The starting design is an antibody Fv that sits against a largely helical face of a bacterial HPt domain-containing protein.

Target: MTIVYEIDKELEEIVPAFMNARNKDIELLKNFFAEKNYEEIRSIGHKVKGTAGSYEFMGLSEIGGKMEKAATDHDDASLEKLIVEYEDHVSQIQIKYI

Starting design: VH: QVQLQESGPGLVKPSETLSLTCTVSGGPINTRLILWTWIRQSPGKGLEWIGHIDHEGNTYYNPSLKSRLTISIDTSKTQFSLKLSSVTAADTAIYYCVRGTRFSELVIWGQGTMVTVSS VL: DIQMTQSPSSLSASVGDRVTITCQASQDIGTDLNWYQQKPGKAPKLLIYDRIYLQTGVPSRFSGSGSGTDFTFTISSLQPEDIATYFCQHFSSSSSAFGGGTKVEIK

Computed backbone of the complex, before any changes:
């Protein structure tokens, strides 16, 4: 299944770099979760929340915010599910510039 | 690819105004989330952030330079500029223009231009 | 007004050595810290942004860590081409500041 984001054409130049960074976060999140490094997961969640929001990827921004909260709470069950959700979301993104 | 090039006089007399232009090629200058930045480097002070300007013309200045500093943007020419008034020898440096962003590997530096303040 | 204190100011190490450089911010800057490499006559080159992310094309022997006020830059195995000066930088929408730099030399 694909997730279509309609993104302002003004952002076309910067979105590929944004997406590349979001892809790097997938393995970082998995590794930090395996290490129970909640502060690093919280930090990534916060950054995803802010940057995805600024780049109009609101569904992704919401996942970032949820990861930030779950990491703050040391909620392993939620984090495990959210990291899978994050990976699935990023892998399914299709971009239509408007 | 986006490229940045500084231009302006290499020699400026004390008490006068240092004026530099950065020409942006290979991409737009009005992109959201970009901070068009001036940075200088001198043997005595190392790397020093001067200030930056966003696509809407909002400016942010180093407090130590603020009283002498104007940064402006001209979207029709795809340029942004630096004016620093009342210069002294302490303003002698290599001046860089930089496309900055807090979220991105999109940071691009110009080649730098040497400005000497001397009689 | 944020100040960055970088240490050491210089170091000498052998090829293959692990090199560590630190930066301390005068106040909590979260994760808003970059690391640059500069070779003589060249503009600074961004190596690491947001303290942990390697810029595309940067070798994996470079890494960063830390948060808040204390940050570390590491070269896991120093190579001859790594001779340069390294800088930390705080960068936000409203301000920026650089550390004083660390000159890295080969013994």
């Amino acid at each position: 299944m694909t997730i279509v984001y309609e993104i302002d054409k003004e952002l076309e130049e910067i979105v590929p770099a944004f997406m590349n960074a979001r892809n790097k976060d997938i393995e970082l999140l998995k590794n930090f979760f395996a290490e129970k490094n909640y502060e690093e997961i919280r930090s990534i969640g916060h950054k995803v929340k802010g940057t995805a929001g600024s780049y109009e990827f609101m569904g992704l921004s919401e996942i970032g915010g949820k990861m930030e909260k779950a990491a703050t709470d040391h909620d392993d069950a939620s984090l495990e599910k959210l990291i899978v959700e994050y990976e699935d979301h990023v892998s399914q993104i299709q971009i239509k510039y408007i | 690819q986006v490229q940045l090039q500084e231009s302006g006089p290499g020699l400026v007399k004390p008490s006068e105004t240092l004026s530099l232009t950065c020409t942006v090629s290979g991409g737009p200058i009005n992109t959201r989330l970009i901070l068009w930045t001036w940075i200088r480097q001198s043997p005595g002070k190392g790397l020093e952030w001067i200030g930056h300007i966003d696509h809407e013309g909002n400016t942010y200045y180093n407090p130590s330079l603020k009283s002498r500093l104007t940064i402006s943007i001209d979207t029709s020419k795809t340029q942004f500029s630096l004016k620093l008034s009342s210069v002294t020898a302490a303003d002698t440096a290599i001046y860089y223009c930089v496309r900055g962003t807090r979220f991105s590997e999109l940071v691009i530096w110009g080649q730098g231009t040497m400005v000497t303040v001397s009689s | 007004d944020i100040q960055m204190t970088q240490s050491p100011s210089s170091l000498s190490a052998s090829v293959g050595d692990r090199v560590t450089i630190t930066c301390q911010a005068s106040q909590d800057i979260g994760t808003d810290l970059n690391w640059y490499q500069q070779k003589p006559g060249k503009a600074p080159k961004l190596l690491i942004y947001d303290r942990i992310y390697l810029q595309t094309g940067v070798p994996s022997r470079f890494s960063g860590s830390g948060s808040g006020t204390d940050f570390t830059f590491t070269i896991s195995s120093l190579q001859p081409e790594d001779i340069a000066t390294y800088f930390c930088q705080h960068f936000s929408s409203s301000s920026s500041a650089f550390g004083g730099g660390t000159k890295v030399e080969i013994k």

Binder residues are labelled HC (heavy chain) or LC (light chain) and numbered sequentially along each chain; unlabelled residues are the target's. The HC loops cover Ile14, Thr51 and Tyr55, with salt bridges to Glu13, Lys24 and Glu56. The LC loops reach Asp25, Leu28, Glu40 and Lys47.

All structures and outcomes here are computed predictions, untested by experiment. Each step builds on the best design so far and is compared with it.

Q: HC Glu105 hydrogen-bonds to Asn20 and pairs with Lys24, while LC Tyr53 hydrogen-bonds to Asp25 and lies against it and Leu28. What do HC E105Y and LC Y53L do?

A: Predicted binding is weaker. HC Tyr105 finds no lasting partner, and LC Leu53 shifts to Ala21 and Lys24. Giving up a charge pair and hydrogen bonds is the likely cost.

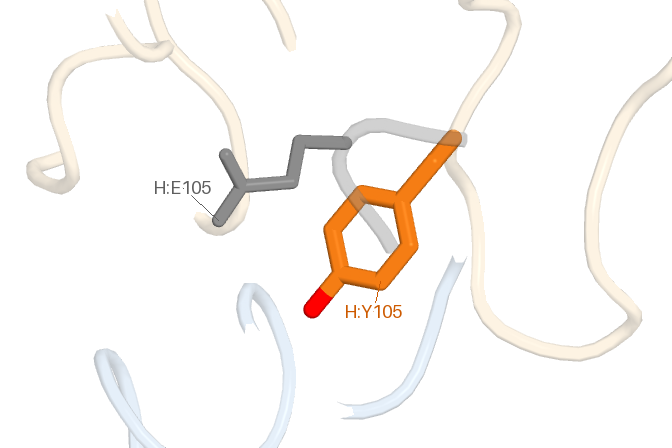
HC E105Y, with the old binder overlaid on the new pose and no target residue near enough to draw; close-ups show old side chains in gray, new in orange and target residues in blue. The close-ups each come from a single predicted structure, whose polar contacts are dashed; the text goes by what most predictions agree on, which may be fewer bonds.

Q: LC Asp50 forms a salt bridge with Lys47. What if it and the Asp25 partner both become serine, through LC D50S and LC Y53S?

A: The design is far less likely to bind, by the model, and has no reliable pose. Serine probably cannot replace either the acid's charge or the ring's reach.

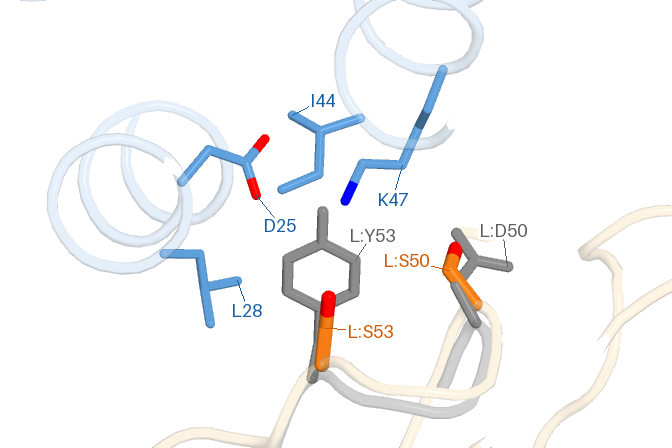
LC D50S and LC Y53S with Asp25, Leu28, Ile44 and Lys47.

Q: HC Gly27 grazes Glu13, and LC Asp32 also pairs with Lys47. How do HC G27Q and LC D32Q fare?

A: They are predicted to be harmless, but are not kept. HC Gln27 still only grazes Glu13. LC Gln32 lets go of Lys47, but HC Glu105 picks up that lysine, which may compensate.

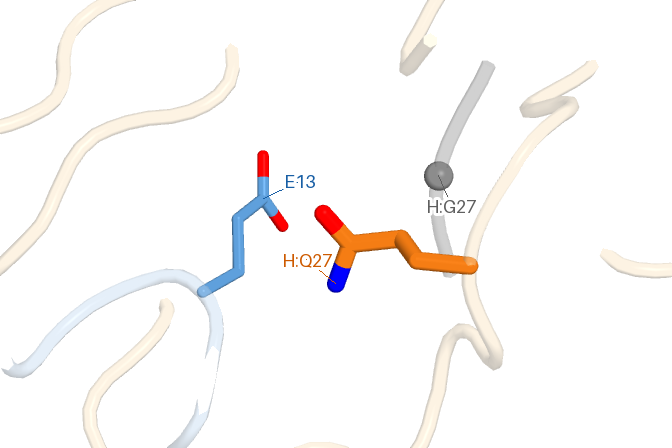
HC G27Q beside Glu13.

Q: HC Leu33 nestles against Ile14, Ser54 and Tyr55. What happens with HC L33S, plus LC Y53K opposite Asp25?

A: This is a poorer predicted binder, and its placement is uncertain. Lysine might seem to suit an aspartate, but the pair removes both a nonpolar side chain and an aromatic ring, plausibly weakening two contact patches.

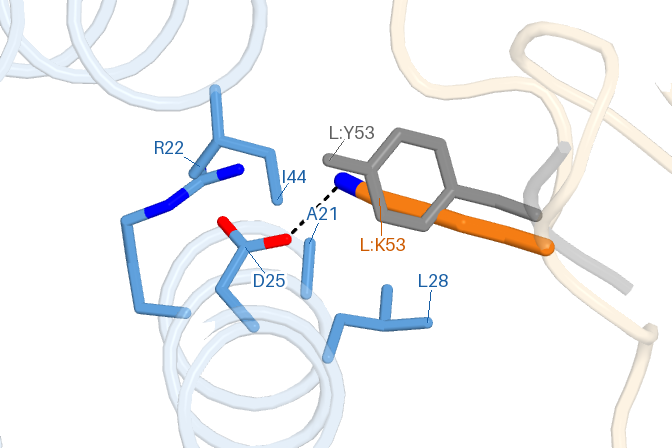
LC Y53K with Ala21, Arg22, Asp25, Leu28 and Ile44.

Q: HC Arg32 pairs with Glu56 and hydrogen-bonds to the Ser54 backbone. What about HC R32T with LC Y53F, at the Asp25 contact?

A: Predicted binding is much weaker, with no trustworthy pose. Threonine lacks arginine's length and charge, and phenylalanine lacks tyrosine's hydroxyl. Either loss could be responsible.

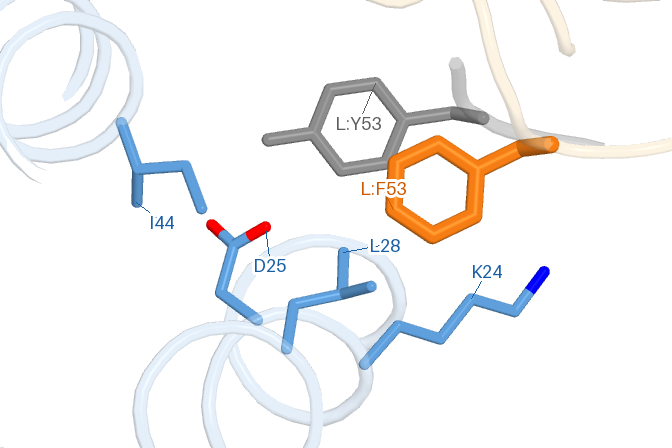
LC Y53F with Lys24, Asp25, Leu28 and Ile44.

Q: HC Thr31 rests on Ile14, and HC Leu106 on Ile14 and Ala17. What comes of HC T31V and HC L106I?

A: The result is a better predicted binder, and both substitutions carry forward. HC Val31 brushes Glu10 and Leu11, while HC Ile106 stays on Ile14. HC Arg32 now also leans on Glu56, and HC Glu105 on Ala17, so these modest changes may help by reseating their neighbours.

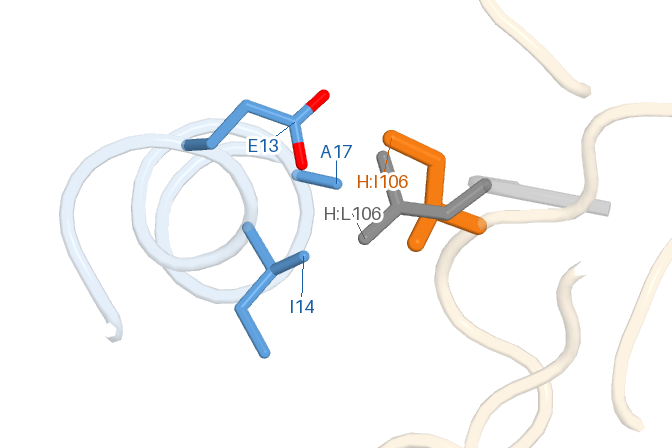
HC L106I with Glu13, Ile14 and Ala17.

Q: Next to LC Tyr53 and its Asp25 contact, LC Leu54 hydrogen-bonds to Lys24 through its backbone. What do LC Y53H and LC L54K bring?

A: The pair is predicted to be harmful. Both hydrogen bonds survive, but the smaller histidine no longer presses against Asp25 and Leu28. That lost packing may matter, as may the new positive charge near Lys24.

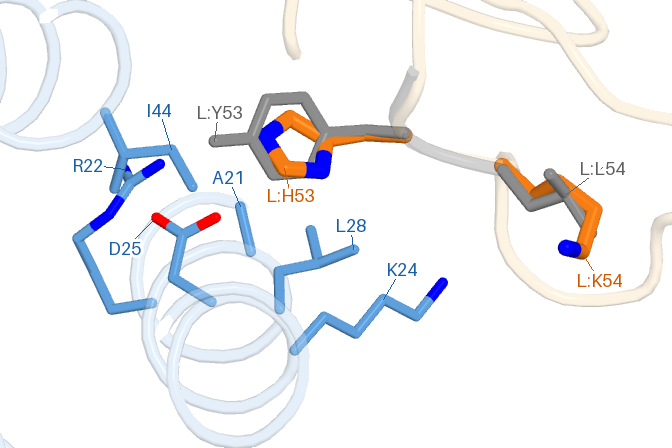
LC Y53H and LC L54K with Ala21, Arg22, Lys24, Asp25, Leu28 and Ile44.

Q: HC Glu105 now lies against Ala17, and LC Thr31 just reaches Ser43. How about HC E105N and LC T31L?

A: By the model, this design is less likely to bind. LC Leu31 settles onto Ser43, but HC Asn105 only skims Ala17 and Phe18. Asparagine, shorter and uncharged, may fill glutamate's place poorly.

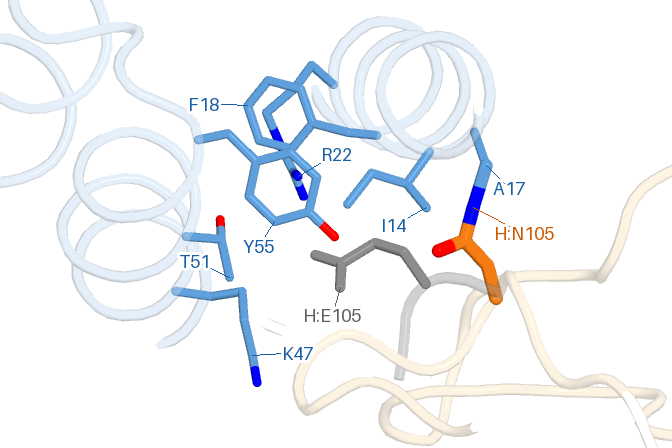
HC E105N with Ile14, Ala17, Phe18, Arg22, Lys47, Thr51 and Tyr55.

Q: HC Ile106 sits on Ile14, and LC Ile52 is in faint contact with Leu28. What follows from HC I106F and LC I52F?

A: Predicted binding hardly moves, so neither is kept. LC Phe52 reaches Leu28 and Phe32, while HC Phe106 moves to Ala17 and HC Glu105 loses its contact there. Gains and losses may cancel.

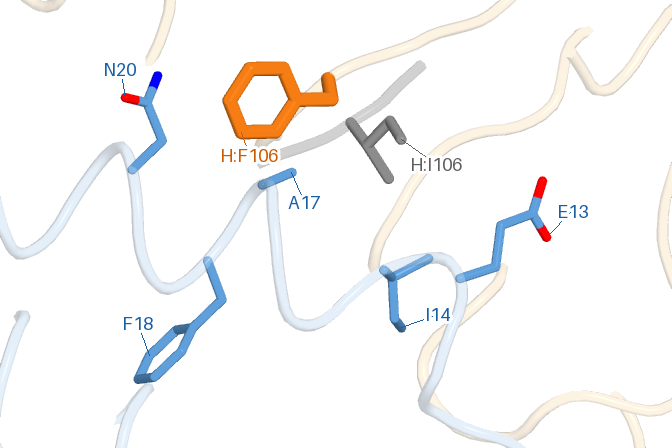
HC I106F with Glu13, Ile14, Ala17, Phe18 and Asn20.

Q: Neither HC Arg102 nor LC Ser92 has a consistent target contact. What do HC R102K and LC S92D do?

A: Predicted binding is much stronger, and both join the best design so far. HC Lys102 merely grazes Ser54, and LC Asp92 has no steady partner. Elsewhere, HC Thr101 gains Ile14, HC Glu105 gains Tyr55 and HC Ile106 gains Glu13, while HC Arg32 and HC Leu33 release Ser54. The benefit seems indirect, perhaps from a resettled CDR-H3, and cannot be assigned to either substitution alone.

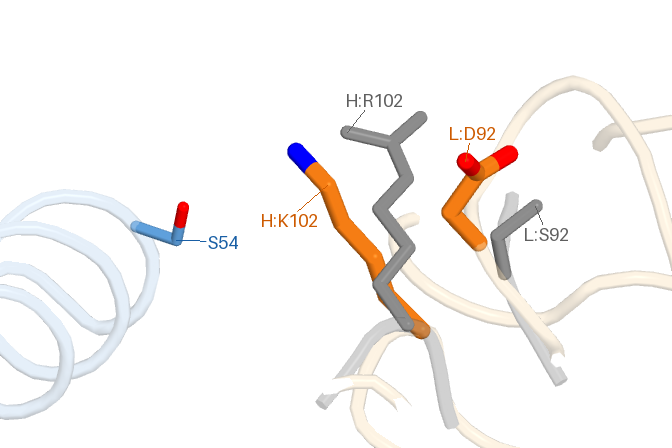
HC R102K and LC S92D, with Ser54 drawn.

Q: HC Pro28 and LC Ser93 make no regular contact in this design. What is the effect of HC P28R and LC S93G?

A: The design is about as likely to bind, by the model, and is set aside. HC Arg28 forms a salt bridge with Glu10, while LC Gly93 stays clear of the target. Water competes for exposed charges, which may limit the gain.

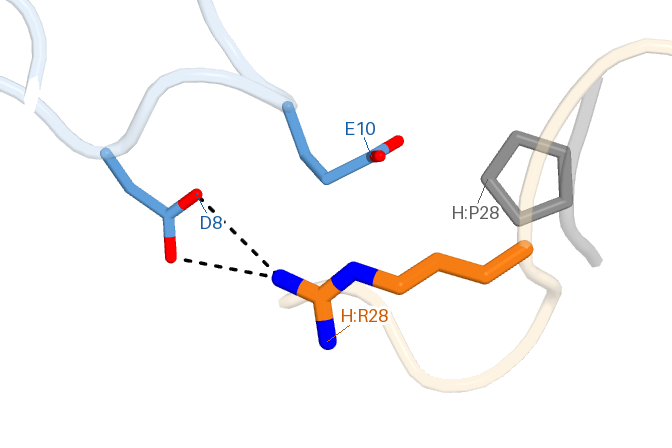
HC P28R with Asp8 and Glu10.

Q: HC Arg99 pairs with Glu13, and LC Arg51 with Glu40. What happens under HC R99T and LC R51Y?

A: The change is predicted to be harmless, though it is not adopted. HC Thr99 loses Glu13, but LC Tyr51 hydrogen-bonds to Glu40 and rests on Ser43. HC Arg32 and HC Leu33 also regain Ser54, possibly helping to offset the two lost salt bridges.

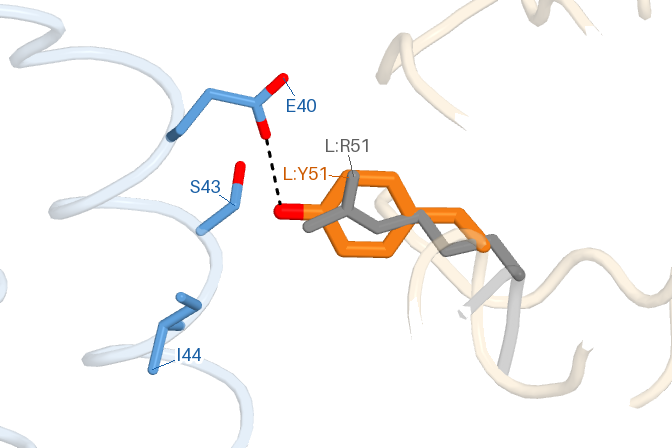
LC R51Y with Glu40, Ser43 and Ile44.

Q: HC Leu33 lies against Tyr55. LC Tyr53 now contacts Ala21 and hydrogen-bonds to Arg22 and Asp25. What about HC L33P and LC Y53I?

A: They give a far poorer predicted binder. HC Pro33 touches Leu11 and Tyr55, and LC Ile53 touches Ala21 and Lys24, but both hydrogen bonds vanish. HC Thr101 also leaves Ile14. The missing polar bonds probably hurt, and proline may strain its loop.

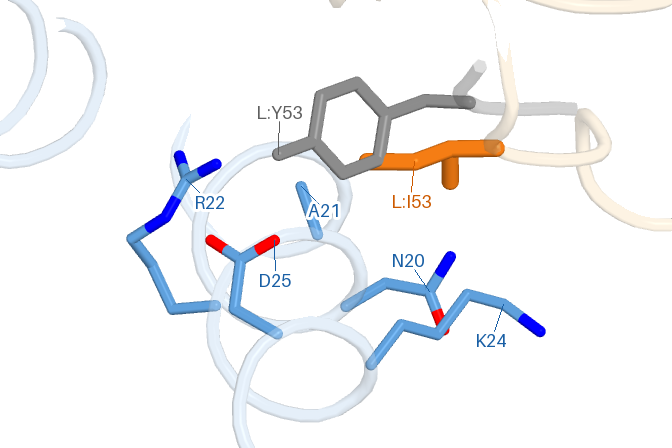
LC Y53I with Asn20, Ala21, Arg22, Lys24 and Asp25.

Q: HC Lys102 brushes Ser54, and LC Ile52 brushes Leu28. How do HC K102L and LC I52V turn out?

A: Predicted binding is essentially unchanged, and neither carries forward. HC Leu102 skims Ser54 and Tyr55, and LC Val52 meets Lys24. Both positions seem tolerant, and the lysine's charge appears dispensable here.

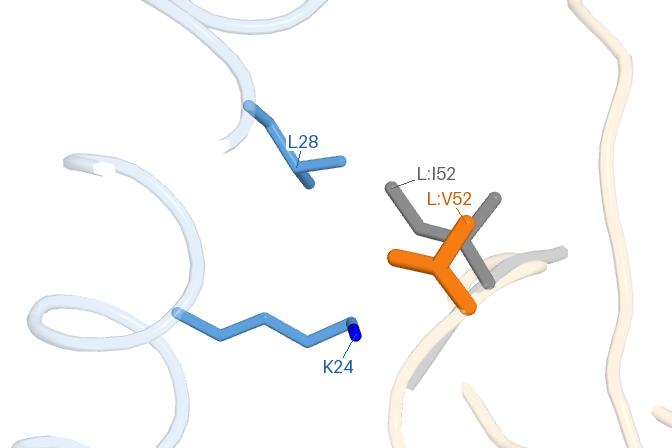
LC I52V with Lys24 and Leu28.

Q: HC Ile106 now rests against Glu13, while LC Ser95 has no stable contact. What does HC I106F do alongside LC S95P?

A: The combination is predicted to be very harmful. HC Phe106 covers Glu13 and Ile14, and LC Pro95 stays off the target. HC Glu105 loses its packing against Tyr55, and LC Tyr53 its bond to Arg22. Phenylalanine was tolerated earlier, so the proline or the changed background may be responsible.

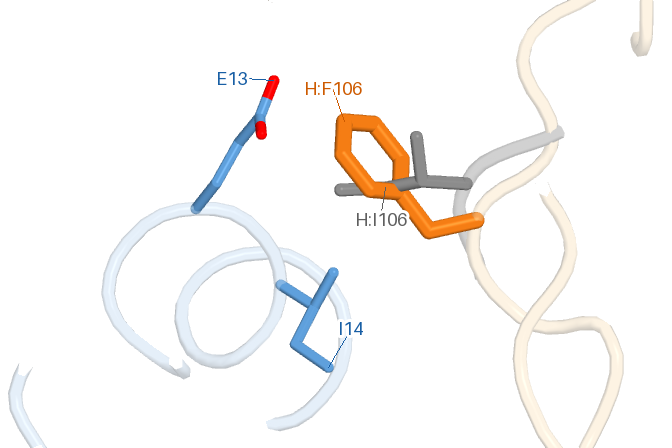
HC I106F with Glu13 and Ile14.

Q: With HC Ile106 on Glu13 and LC Asp32 paired with Lys47, what do HC I106V and LC D32M do?

A: Predicted binding weakens. HC Val106 only grazes Ile14 and Ala17, and LC Met32 drops the salt bridge. Unlike with LC D32Q, no replacement bridge appears, which may add to the cost of valine's shorter reach.

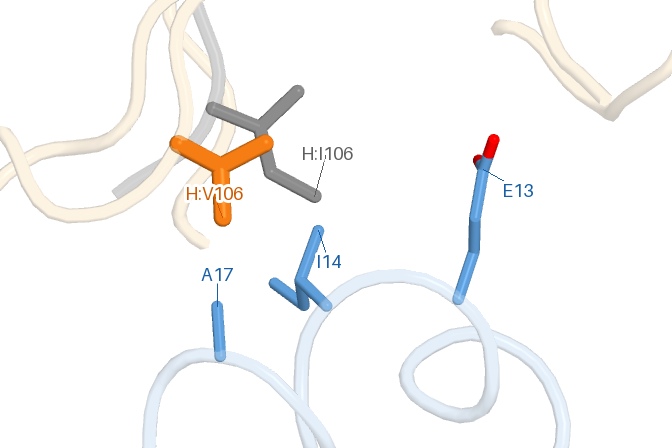
HC I106V with Glu13, Ile14 and Ala17.

Q: HC Glu105 lies against Ala17 and Tyr55, hydrogen-bonding to the latter. Framework residue LC Tyr49 lightly touches Ala17 and Ala21. What comes of HC E105N and LC Y49F?

A: The design is much less likely to bind, by the model. HC Asn105 barely reaches Ala17, LC Phe49 loses contact, and LC Tyr53 releases Arg22. Losing the glutamate's hold on Tyr55 is a plausible cause, though the missing hydroxyl may contribute.

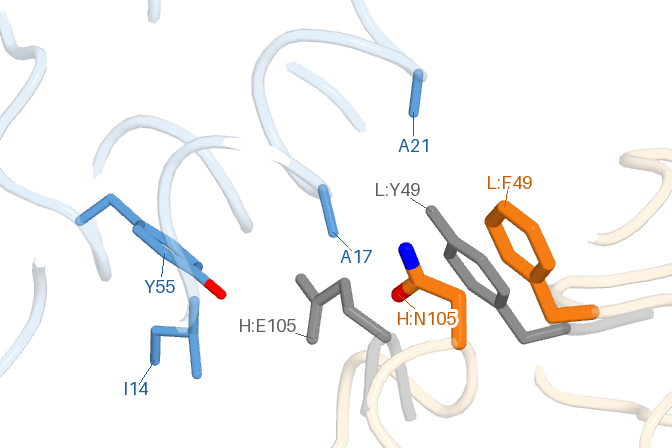
HC E105N and LC Y49F with Ile14, Ala17, Ala21 and Tyr55.

The best design overall carries HC T31V, HC R102K, HC L106I and LC S92D. It is a far better predicted binder than the start, with a confidently modelled interface.

Final design: VH: QVQLQESGPGLVKPSETLSLTCTVSGGPINVRLILWTWIRQSPGKGLEWIGHIDHEGNTYYNPSLKSRLTISIDTSKTQFSLKLSSVTAADTAIYYCVRGTKFSEIVIWGQGTMVTVSS VL: DIQMTQSPSSLSASVGDRVTITCQASQDIGTDLNWYQQKPGKAPKLLIYDRIYLQTGVPSRFSGSGSGTDFTFTISSLQPEDIATYFCQHFDSSSSAFGGGTKVEIK

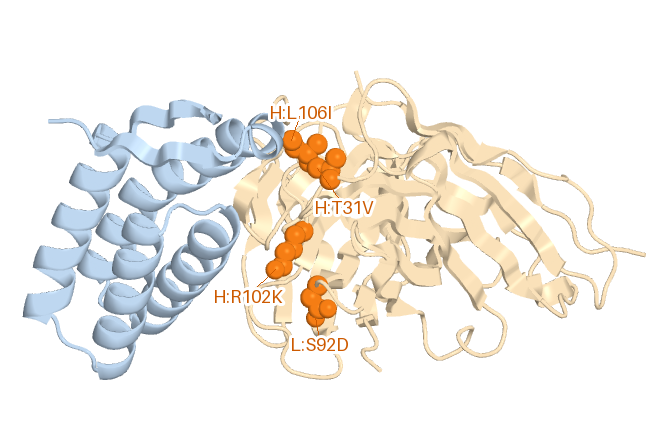
The final complex, with the target pale blue, the binder pale orange and side chains that differ from the start as orange spheres.

So what does this target want? Substitutions came in pairs, so single-position lessons are inferences. The predictions favor tyrosine at LC 53, offering both a ring and hydrogen bonds to Arg22 and Asp25, and glutamate at HC 105, reaching Ala17 and Tyr55. Every design that replaced either fared worse.

They also favor nonpolar cover for the Ile14, Thr51 and Tyr55 patch, supplied by HC Leu33, HC Thr101 and HC Phe103, with HC Ile106 alongside at Glu13. Around it, charges are matched: HC Arg32 meets Asp8, Glu10 and Glu56, while LC Asp50 and LC Asp32 hold Lys47. The salt bridges from HC Arg99 and LC Arg51 look more negotiable.

The predictions argue against shrinking the central side chains, trading hydrogen bonds for purely nonpolar contact, or stripping acids from Lys47 without a replacement. Both designs that added a proline fared much worse. Positions with little direct contact still deserve a try, since the largest predicted gain came from two of them.